The target is 6-carboxy-5,6,7,8-tetrahydropterin synthase from Segatella.

Target sequence: MYYIEKSLEVSASHHLNLSYESKCSNVHGHNWHIKVYCKSKTLNKDGMVEDFGAIKQRIHGVLDHADLNEVLPFNPTAENIARWITEQIPTCYKATVQESDNNIATYEED

Starting minibinder: NPAQLAEFKQVYYDYYLNSLEQLGDEAEVEREAEARAERMRRTGSPKAYYEAVREMFRLALAEYRRRRQ

Computed backbone of the complex, before any changes:
């Protein structure tokens, strides 16, 4: 099994639709730190699990300098963003999304 | 966004075609594609996207079989 990891940094705004009153319901921004974890039993014709530039283009190219509520079709919690990342990259089995120094969400598929 | 969906489809098509050519195990690649589509459906991803995963596997499989004739 081959494994790769890519780190990305995204500057984006969001707000959360919550069942309770919160400052997170107001539009606010973060510098998001993202890790993308991919694996494959095989390599492509160029000898890669996944092109690192393609990972950046598919994630950073969508999220960076965006309003996440406009570009994503769901309530953009760190957890939902992590899951969405794994869906954009066929070899991706795990993603971490850090919205602040202390707040990190992880989605991992079996 | 139609452009985003088109790119998503191309990515999955290329991946499944490569997987079929490298592994040669159609059933294994089919199980992988269905598992991904079903997880997306269960977790609330838009229908257009999890259906696209299934569609791209079917198209990749058809192309793989054609190349072997």
């Amino acid at each position: 099994m081959y494994y790769i990891e890519k780190s990305l940094e995204v500057s984006a705004s969001h707000h959360l639709n919550l069942s309770y009153e919160s400052k997170c319901s107001n539009v606010h921004g973060h510098n998001w730190h993202i890790k993308v974890y991919c694996k494959s039993k095989t390599l492509n014709k160029d000898g890669m699990v996944e092109d690192f530039g393609a990972i950046k283009q598919r994630i950073h190219g969508v999220l960076d300098h965006a309003d996440l509520n406009e570009v994503l079709p769901f309530n953009p919690t760190a957890e939902n963003i992590a899951r969405w990342i794994t869906e954009q990259i066929p070899t991706c089995y795990k993603a971490t999304v850090q919205e602040s120094d202390n707040n990190i969400a992880t989605y991992e598929e079996d | 966004n139609p452009a985003q969906l088109a790119e998503f489809k191309q990515v999955y098509y290329d991946y499944y075609l490569n997987s079929l050519e490298q592994l040669g195990d159609e059933a294994e690649v089919e199980r992988e594609a269905e598992a991904r589509a079903e997880r997306m459906r269960r977790t609330g991803s838009p229908k257009a996207y999890y259906e696209a995963v299934r569609e791209m596997f079917r198209l990749a499989l058809a192309e793989y079989r054609r190349r072997r004739q």

All structures and binding effects described here are computed, and none has been measured.

The first variant changes the binder's F to L at position 8, N to S at 18 and M to F at 40. F8 rests against target Q88, N18 grazes the target's T42 to K45 loop, and M40 lies on target E87. According to the prediction, these mutations make the binder much worse at holding the target, so the starting design stays as the parent, the best design so far. No reliable bound structure emerges, leaving the cause unclear.

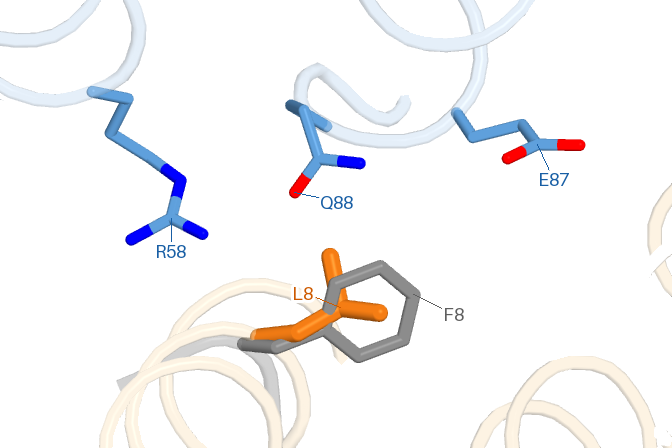
F to L at position 8 near target R58, E87 and Q88, with the old side chain gray, the new one orange and target residues blue. The close-ups each come from a single predicted structure, whose polar contacts are dashed; the text counts only contacts that most of the models share.

Next come Y to M at position 12, L to I at 23 and E to L at 28. Y12 hydrogen-bonds to the backbone of target E87 and leans on P90, L23 touches target T42, and E28 forms a salt bridge with target K41. With these mutations present, the modelled hold loosens greatly, and the parent is kept. The binder cannot be placed with confidence. M lacks the hydroxyl of Y and L lacks the charge of E, so either loss could contribute.

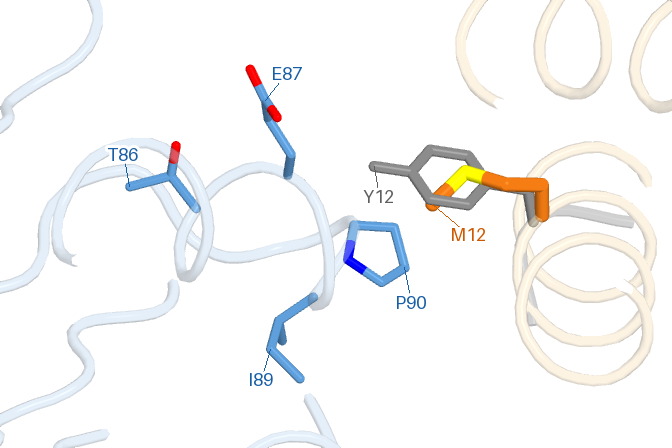
Y to M at position 12, with target T86, E87, I89 and P90.

Another variant carries Q to I at position 4, E to N at 7 and F to T at 8, all in the first helix. Q4 skims target V62, V71 and W84, E7 skims Q57 and R58, and F8 sits against Q88. This variant is predicted to bind less tightly than the parent and is dropped. I4 meets target V62 and binder Q22 gains a hydrogen bond to the target's L43 backbone, but T8 hardly reaches Q88. Losing the large ring may outweigh those gains.

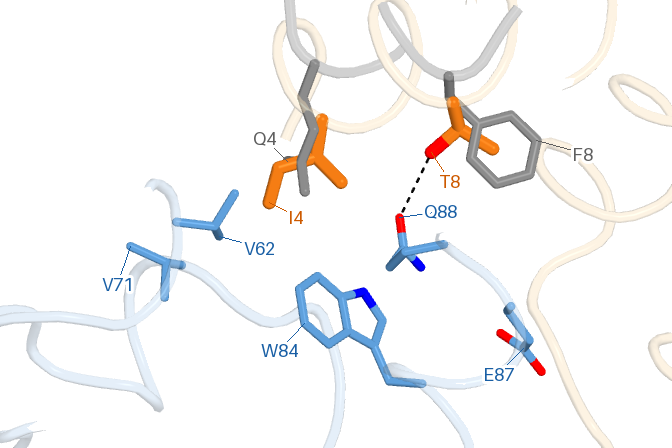
Q to I at position 4 and F to T at 8, with target V62, V71, W84, E87 and Q88.

The parent then receives Y to W at position 12, R to N at 39 and T to W at 43. Y12 bonds to the target's E87 backbone, R39 pairs with target E109, and T43 contacts target R83. Given these mutations, the binder is expected to bind worse, and they are discarded. N39 hydrogen-bonds to target Y107 and W43 lies against R83 with a backbone hydrogen bond, but the E87 bond and R39's salt bridge vanish. Binder L23 and R36 also lose contacts, suggesting a shift in how the helices sit.

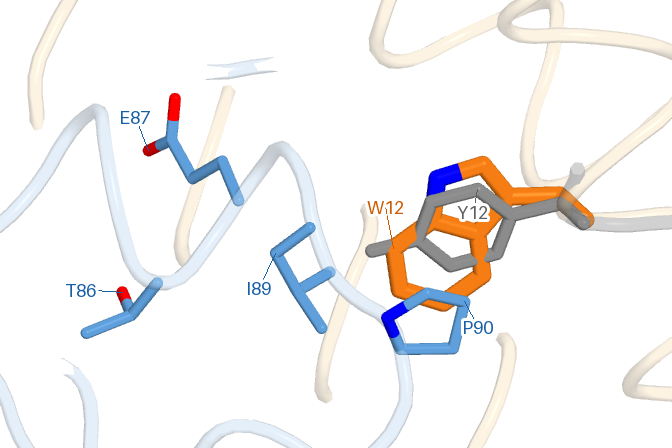
Y to W at position 12, with target T86, E87, I89 and P90.

The next mutations are E to K at position 7, V to A at 11 and T to R at 43. E7 brushes target Q57 and R58, V11 touches R58 and P90, and T43 touches R83. The computed binding outlook is about neutral, and the parent stands. A11 keeps only P90, while R43 retains R83 and adds a hydrogen bond to target Y107. A loss and a gain may be cancelling out.

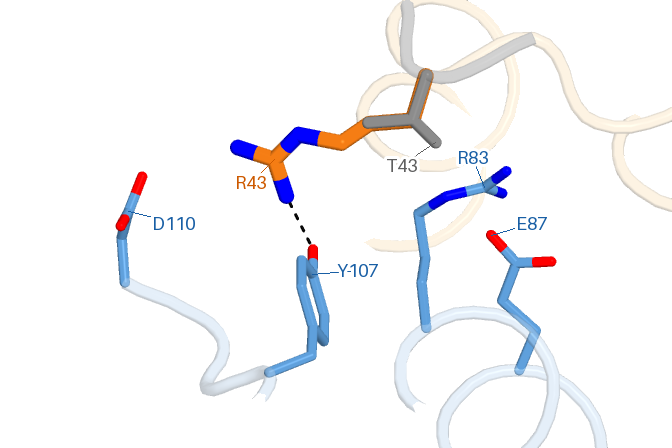
T to R at position 43, with target R83, E87, Y107 and D110.

Now take S to A at position 19, Q to E at 22 and R to K at 36. S19 has no lasting target contact and Q22 touches target T42. R36 hydrogen-bonds to the backbone of target T86, P90 and C92 and pairs with E109. The predicted change in binding is an increase, and this variant becomes the parent. A19 stays off the target, E22 keeps T42, and K36 keeps the T86 bond and the salt bridge. Binder R39 and R42 gain salt bridges to target D110. The shorter K may let the second helix settle closer to this acidic end of the target, though A also favors helices and no mutation is tested alone.

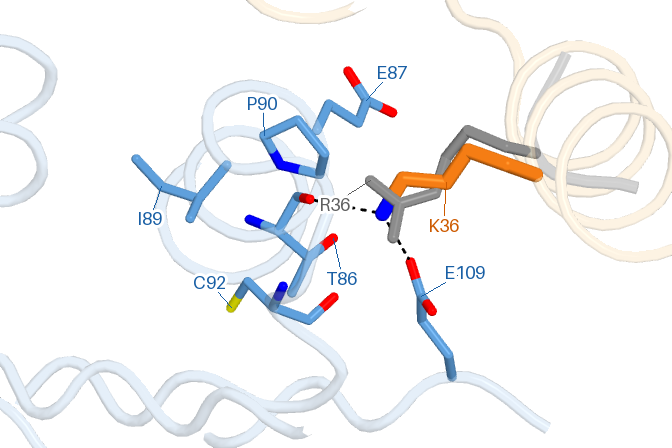
R to K at position 36, with target T86, E87, I89, P90, C92 and E109.

On this parent come Q to M at position 4 and V to R at 11. Q4 only grazes target V62 and V71, while V11 lies against R58 and P90. The prediction is that the pair makes the binder better at holding the target, so both join the parent. M4 makes no persistent contact. R11 keeps the contacts of V and adds hydrogen bonds to the backbone and side chain of target Q88. These bonds plausibly outweigh repulsion from nearby target R58, although M4 may contribute indirectly.

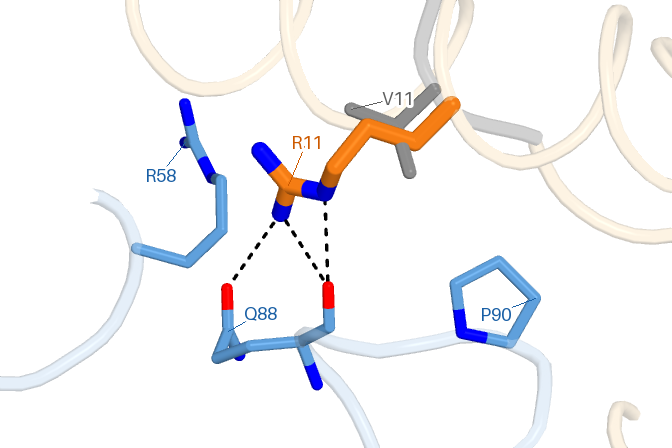
V to R at position 11, with target R58, Q88 and P90.

The following variant has Y to F at position 12, Y to W at 15 and N to L at 18. Y12 bonds to the target's E87 backbone, Y15 covers target P90 and T91, and N18 skims the T42 to K45 loop. With these in place, the predicted grip loosens sharply, and they are rejected. W15 additionally reaches target S40 and L18 meets N44, but F12 has no hydroxyl for E87. Binder R11 also leaves P90, and L23 leaves T42. The added bulk apparently cannot replace what is lost.

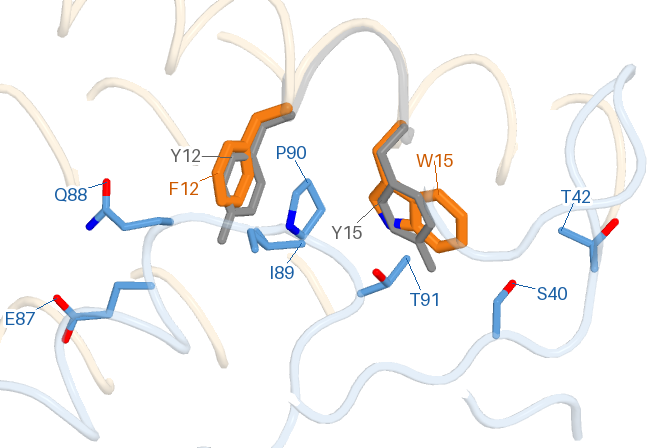
Y to F at position 12 and Y to W at 15, with target S40, T42, E87, Q88, I89, P90 and T91.

In the second helix, K goes to Y at position 36 and T to Y at 43. In the current parent, K36 bonds to the backbone of target T86 and C92 and pairs with E109, while T43 touches R83. The variant is modelled as binding far less tightly than the parent and is set aside. It yields no trustworthy complex. A neutral ring at 36 probably suits a site lined with carbonyl oxygens and a carboxylate poorly.

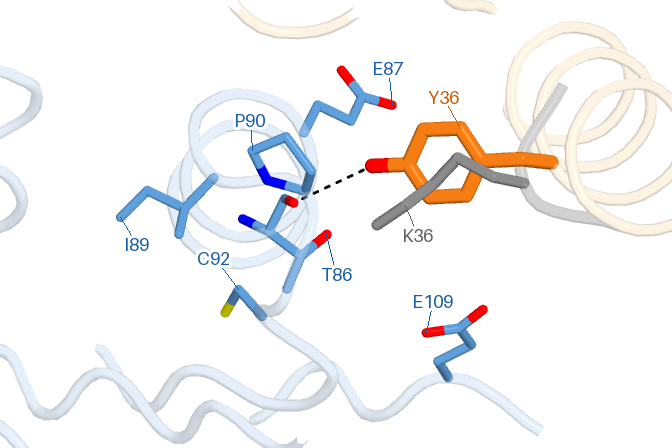
K to Y at position 36, with target T86, E87, I89, P90, C92 and E109.

Next are E to H at position 7 and R to Y at 39. E7 has no stable contact here, whereas R39 lies along target E109 and forms a salt bridge with it. A binder given these mutations is expected to bind much worse, so the parent stays. The bound arrangement is uncertain, but removing the charge that faces E109 is the likelier cause.

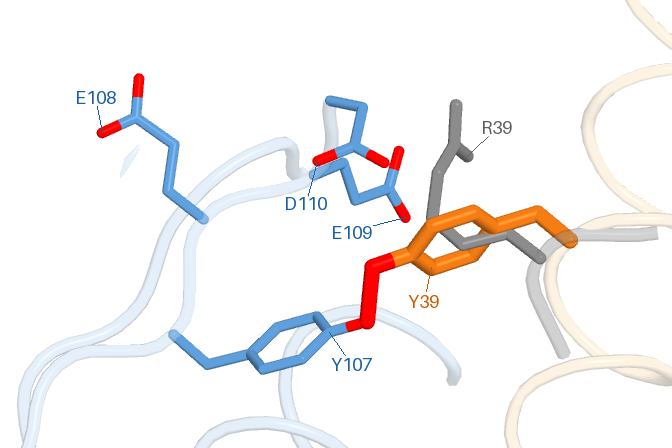
R to Y at position 39, with target Y107, E108, E109 and D110.

Another pair is R to N at position 39 and T to E at 43, replacing contacts with target E109 and R83 respectively. The predicted outlook for binding is negative, and neither is kept. N39 bonds to target Y107, and E43 touches R83 and Y107 without forming a salt bridge. Losing positive charge and adding negative charge probably suits this largely acidic patch badly.

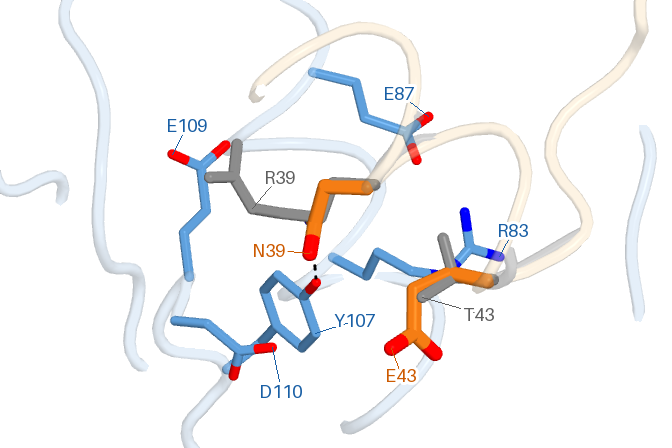
R to N at position 39 and T to E at 43, with target R83, E87, Y107, E109 and D110.

Then come E to Y at position 7, which makes no regular contact, and L to S at 23, which rests on target T42. The computed effect is a decrease in binding, leaving the parent unchanged. The small S23 scarcely reaches T42. Y7 settles against target R58, while binder R11 loses both R58 and its bond to the Q88 backbone. The new ring may displace a more useful neighbor.

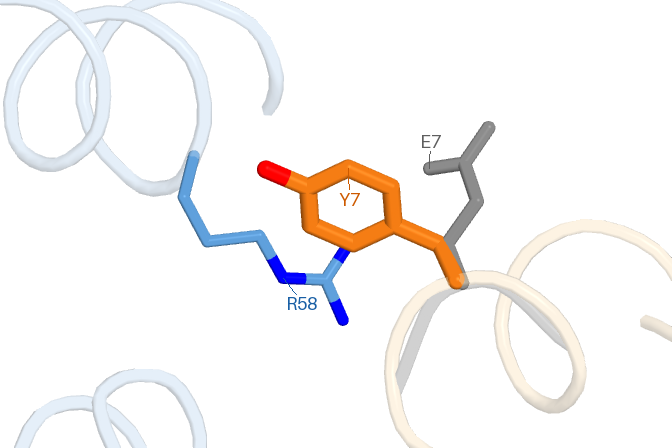
E to Y at position 7, with target R58.

The next variant combines E to R at position 22 with R to Y at 39. E22 touches target T42, and R39 pairs with target E109. According to the prediction, the binder becomes far worse at holding the target, and the variant is dropped. R22 keeps T42 and bonds to the target's L43 backbone, and Y39 hydrogen-bonds to target D110. However, the E109 salt bridge goes, and binder L23 slips off T42. Neutral hydrogen bonds seem a poor substitute for the charge pair.

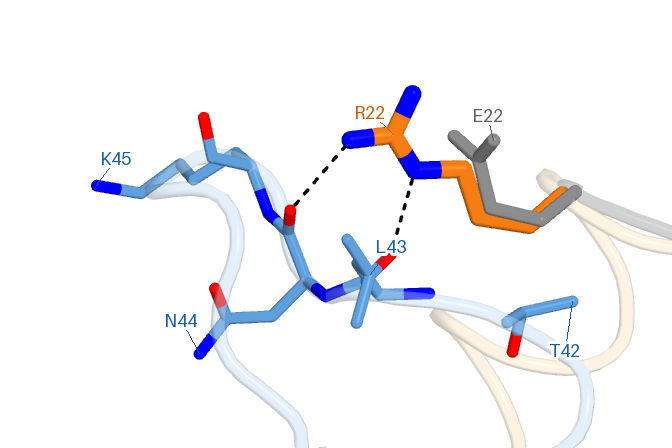
E to R at position 22, with target T42, L43, N44 and K45.

Now R goes to V at position 11, to K at 39 and to S at 42. These arginines engage target Q88, E109 and D110 respectively. With all of them replaced, the hold is expected to loosen, and the parent is retained. V11 touches target R58 and P90 without bonding to Q88, S42 loses contact, and K39 merely brushes Y107 and D110. Binder K36 also loses its C92 bond. K39 misses E109 despite its charge, so reach and shape may matter too.

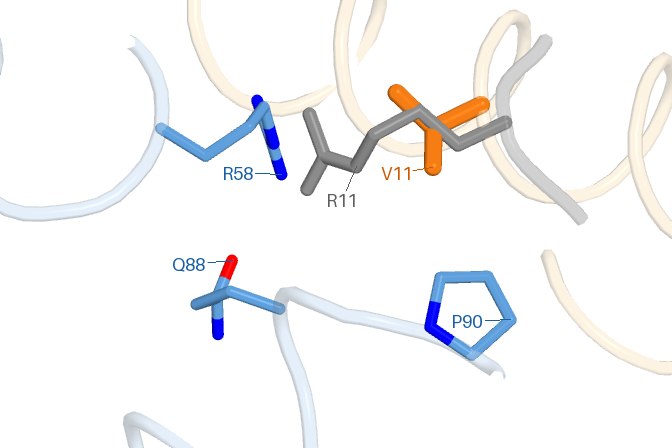
R to V at position 11, with target R58, Q88 and P90.

Y to N at position 12 comes next, with N to W at 18 and L to Y at 23. Y12 engages target E87 and P90, N18 grazes the T42 to K45 loop, and L23 meets T42. This variant is predicted to bind much less tightly than the parent and is discarded. No dependable binding mode is found. N12 may be too short to reach E87, and the new rings could crowd the loop.

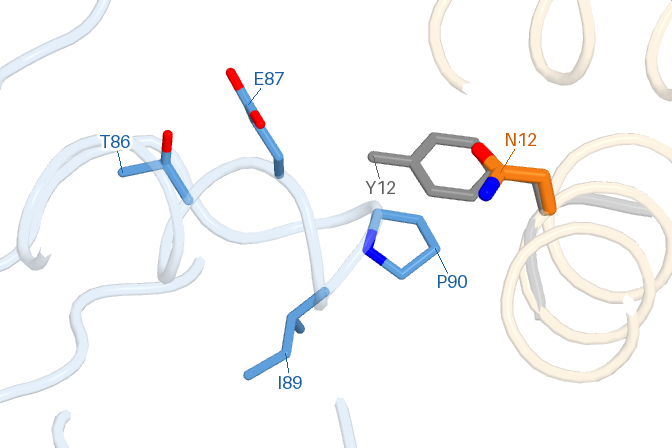
Y to N at position 12, overlaid on the parent's pose, with target T86, E87, I89 and P90.

Consider R to S at position 11 and R to H at 39, where the old residues bond to target Q88 and pair with target E109. Given these mutations, the binder is expected to bind far worse, so neither is adopted. S11 hydrogen-bonds to target R58, H39 bonds to Y107, and binder F8 regains contact with Q88. The original bonds are gone, as is the bond from binder K36 to C92. Relieving the repulsion with R58 apparently does not repay these losses.

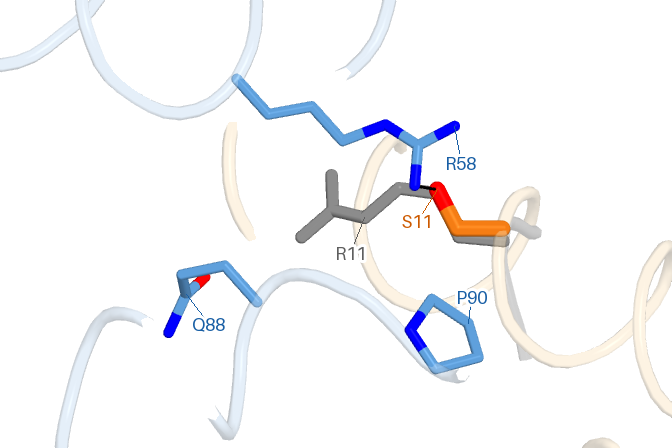
R to S at position 11, with target R58, Q88 and P90.

Another variant makes F to Y at position 8 and R to M at 11. In this parent F8 only skims target E87 and Q88, while R11 bonds to Q88 and lies against R58 and P90. The modelled binding outlook is strongly negative, and the parent stays. Y8 bonds to the E87 backbone and touches Q88. M11 preserves the packing but not the hydrogen bonds, and binder S45 loses its bond to target R83. Length alone seems insufficient at 11, though Y8 may share the blame.

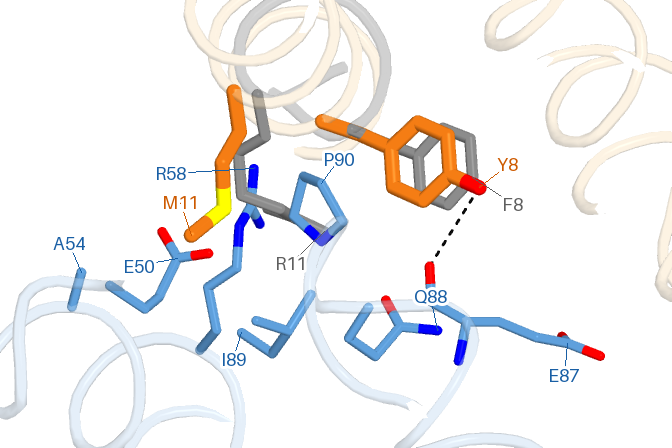
R to M at position 11 and F to Y at 8, with target E50, A54, R58, E87, Q88, I89 and P90.

Next, F goes to I at position 8 and Y to F at 12. F8 lightly touches target E87 and Q88, and Y12 bonds to the E87 backbone beside P90. The predicted change is a decrease in binding, and both are rejected. I8 contacts target R58 and binder T43 gains Y107, but F12 keeps only P90 and binder R11 loses its Q88 bonds. The first helix likely suffers from losing these polar anchors.

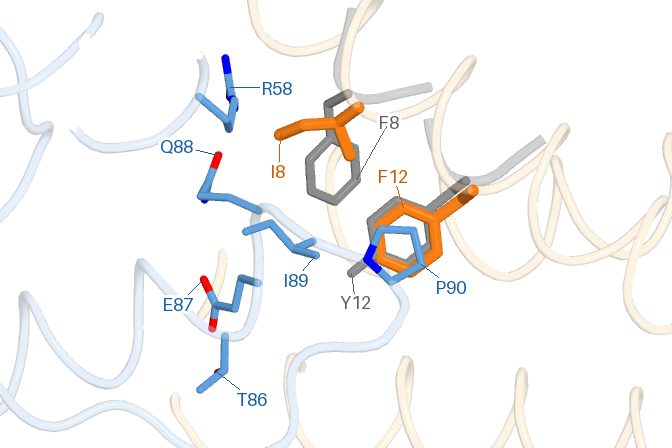
Y to F at position 12 and F to I at 8, with target R58, T86, E87, Q88, I89 and P90.

The parent also receives E to Y at position 7, R to A at 11 and K to R at 36. E7 lacks a consistent contact, R11 bonds to target Q88, and K36 engages target T86, C92 and E109. By the prediction, these make the binder much worse at holding the target, and they are not kept. Y7 bonds to target Q57, A11 touches only P90, and R36 bonds only to the P90 backbone. Binder F8 and P46 gain contacts, but L23 leaves target T42, and the salt bridges from binder E28 and R42 break. Such scattered losses suggest that the whole binder shifts.

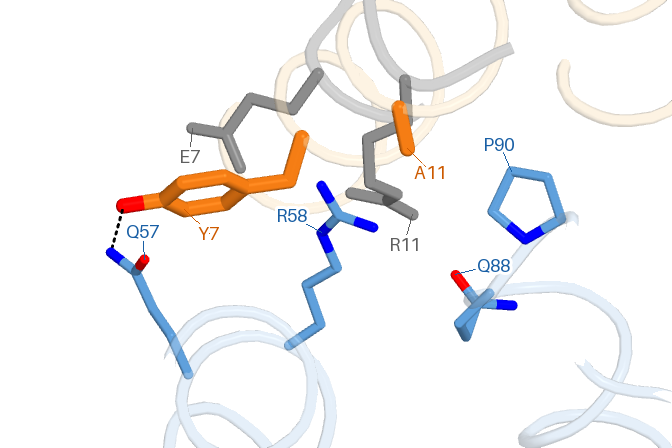
R to A at position 11 and E to Y at 7, with target Q57, R58, Q88 and P90.

The best design overall carries Q to M at position 4, V to R at 11, S to A at 19, Q to E at 22 and R to K at 36. It is predicted to bind far better than the start, with a confidently modelled interface.

Final minibinder: NPAMLAEFKQRYYDYYLNALEELGDEAEVEREAEAKAERMRRTGSPKAYYEAVREMFRLALAEYRRRRQ

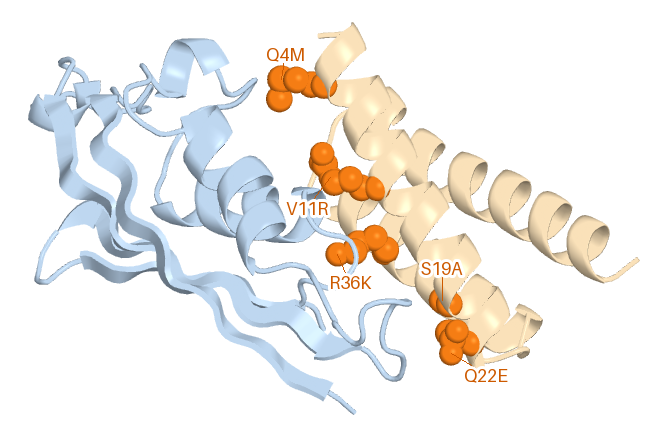
The final complex, with the target pale blue, the binder pale orange and side chains that differ from the start as orange spheres.

The predictions favor a first helix that covers target P90 and hydrogen-bonds to the residues just before it. That means R at binder position 11 for target Q88, Y at 12 for the E87 backbone, and Y at 15 over P90 and T91. Further along, they favor E22 and L23 against target T42, and an acidic residue at 28 facing target K41.

On the second helix, they favor positive charge toward the target's acidic end: K at 36 for E109 and the nearby backbone carbonyls, R at 39 for E109, and R at 42 for D110. Binder M40, T43 and S45 complete the interface around target R83 and E87.

Because mutations come in groups, individual effects remain inferences. Still, every variant that replaces Y12, R39, F8 or L23, or removes R11 once it is present, is predicted to bind worse, as are those with rings at 36 or 43. The predictions favor keeping the established hydrogen bonds and salt bridges over trading them for bulk or new contacts at the rim.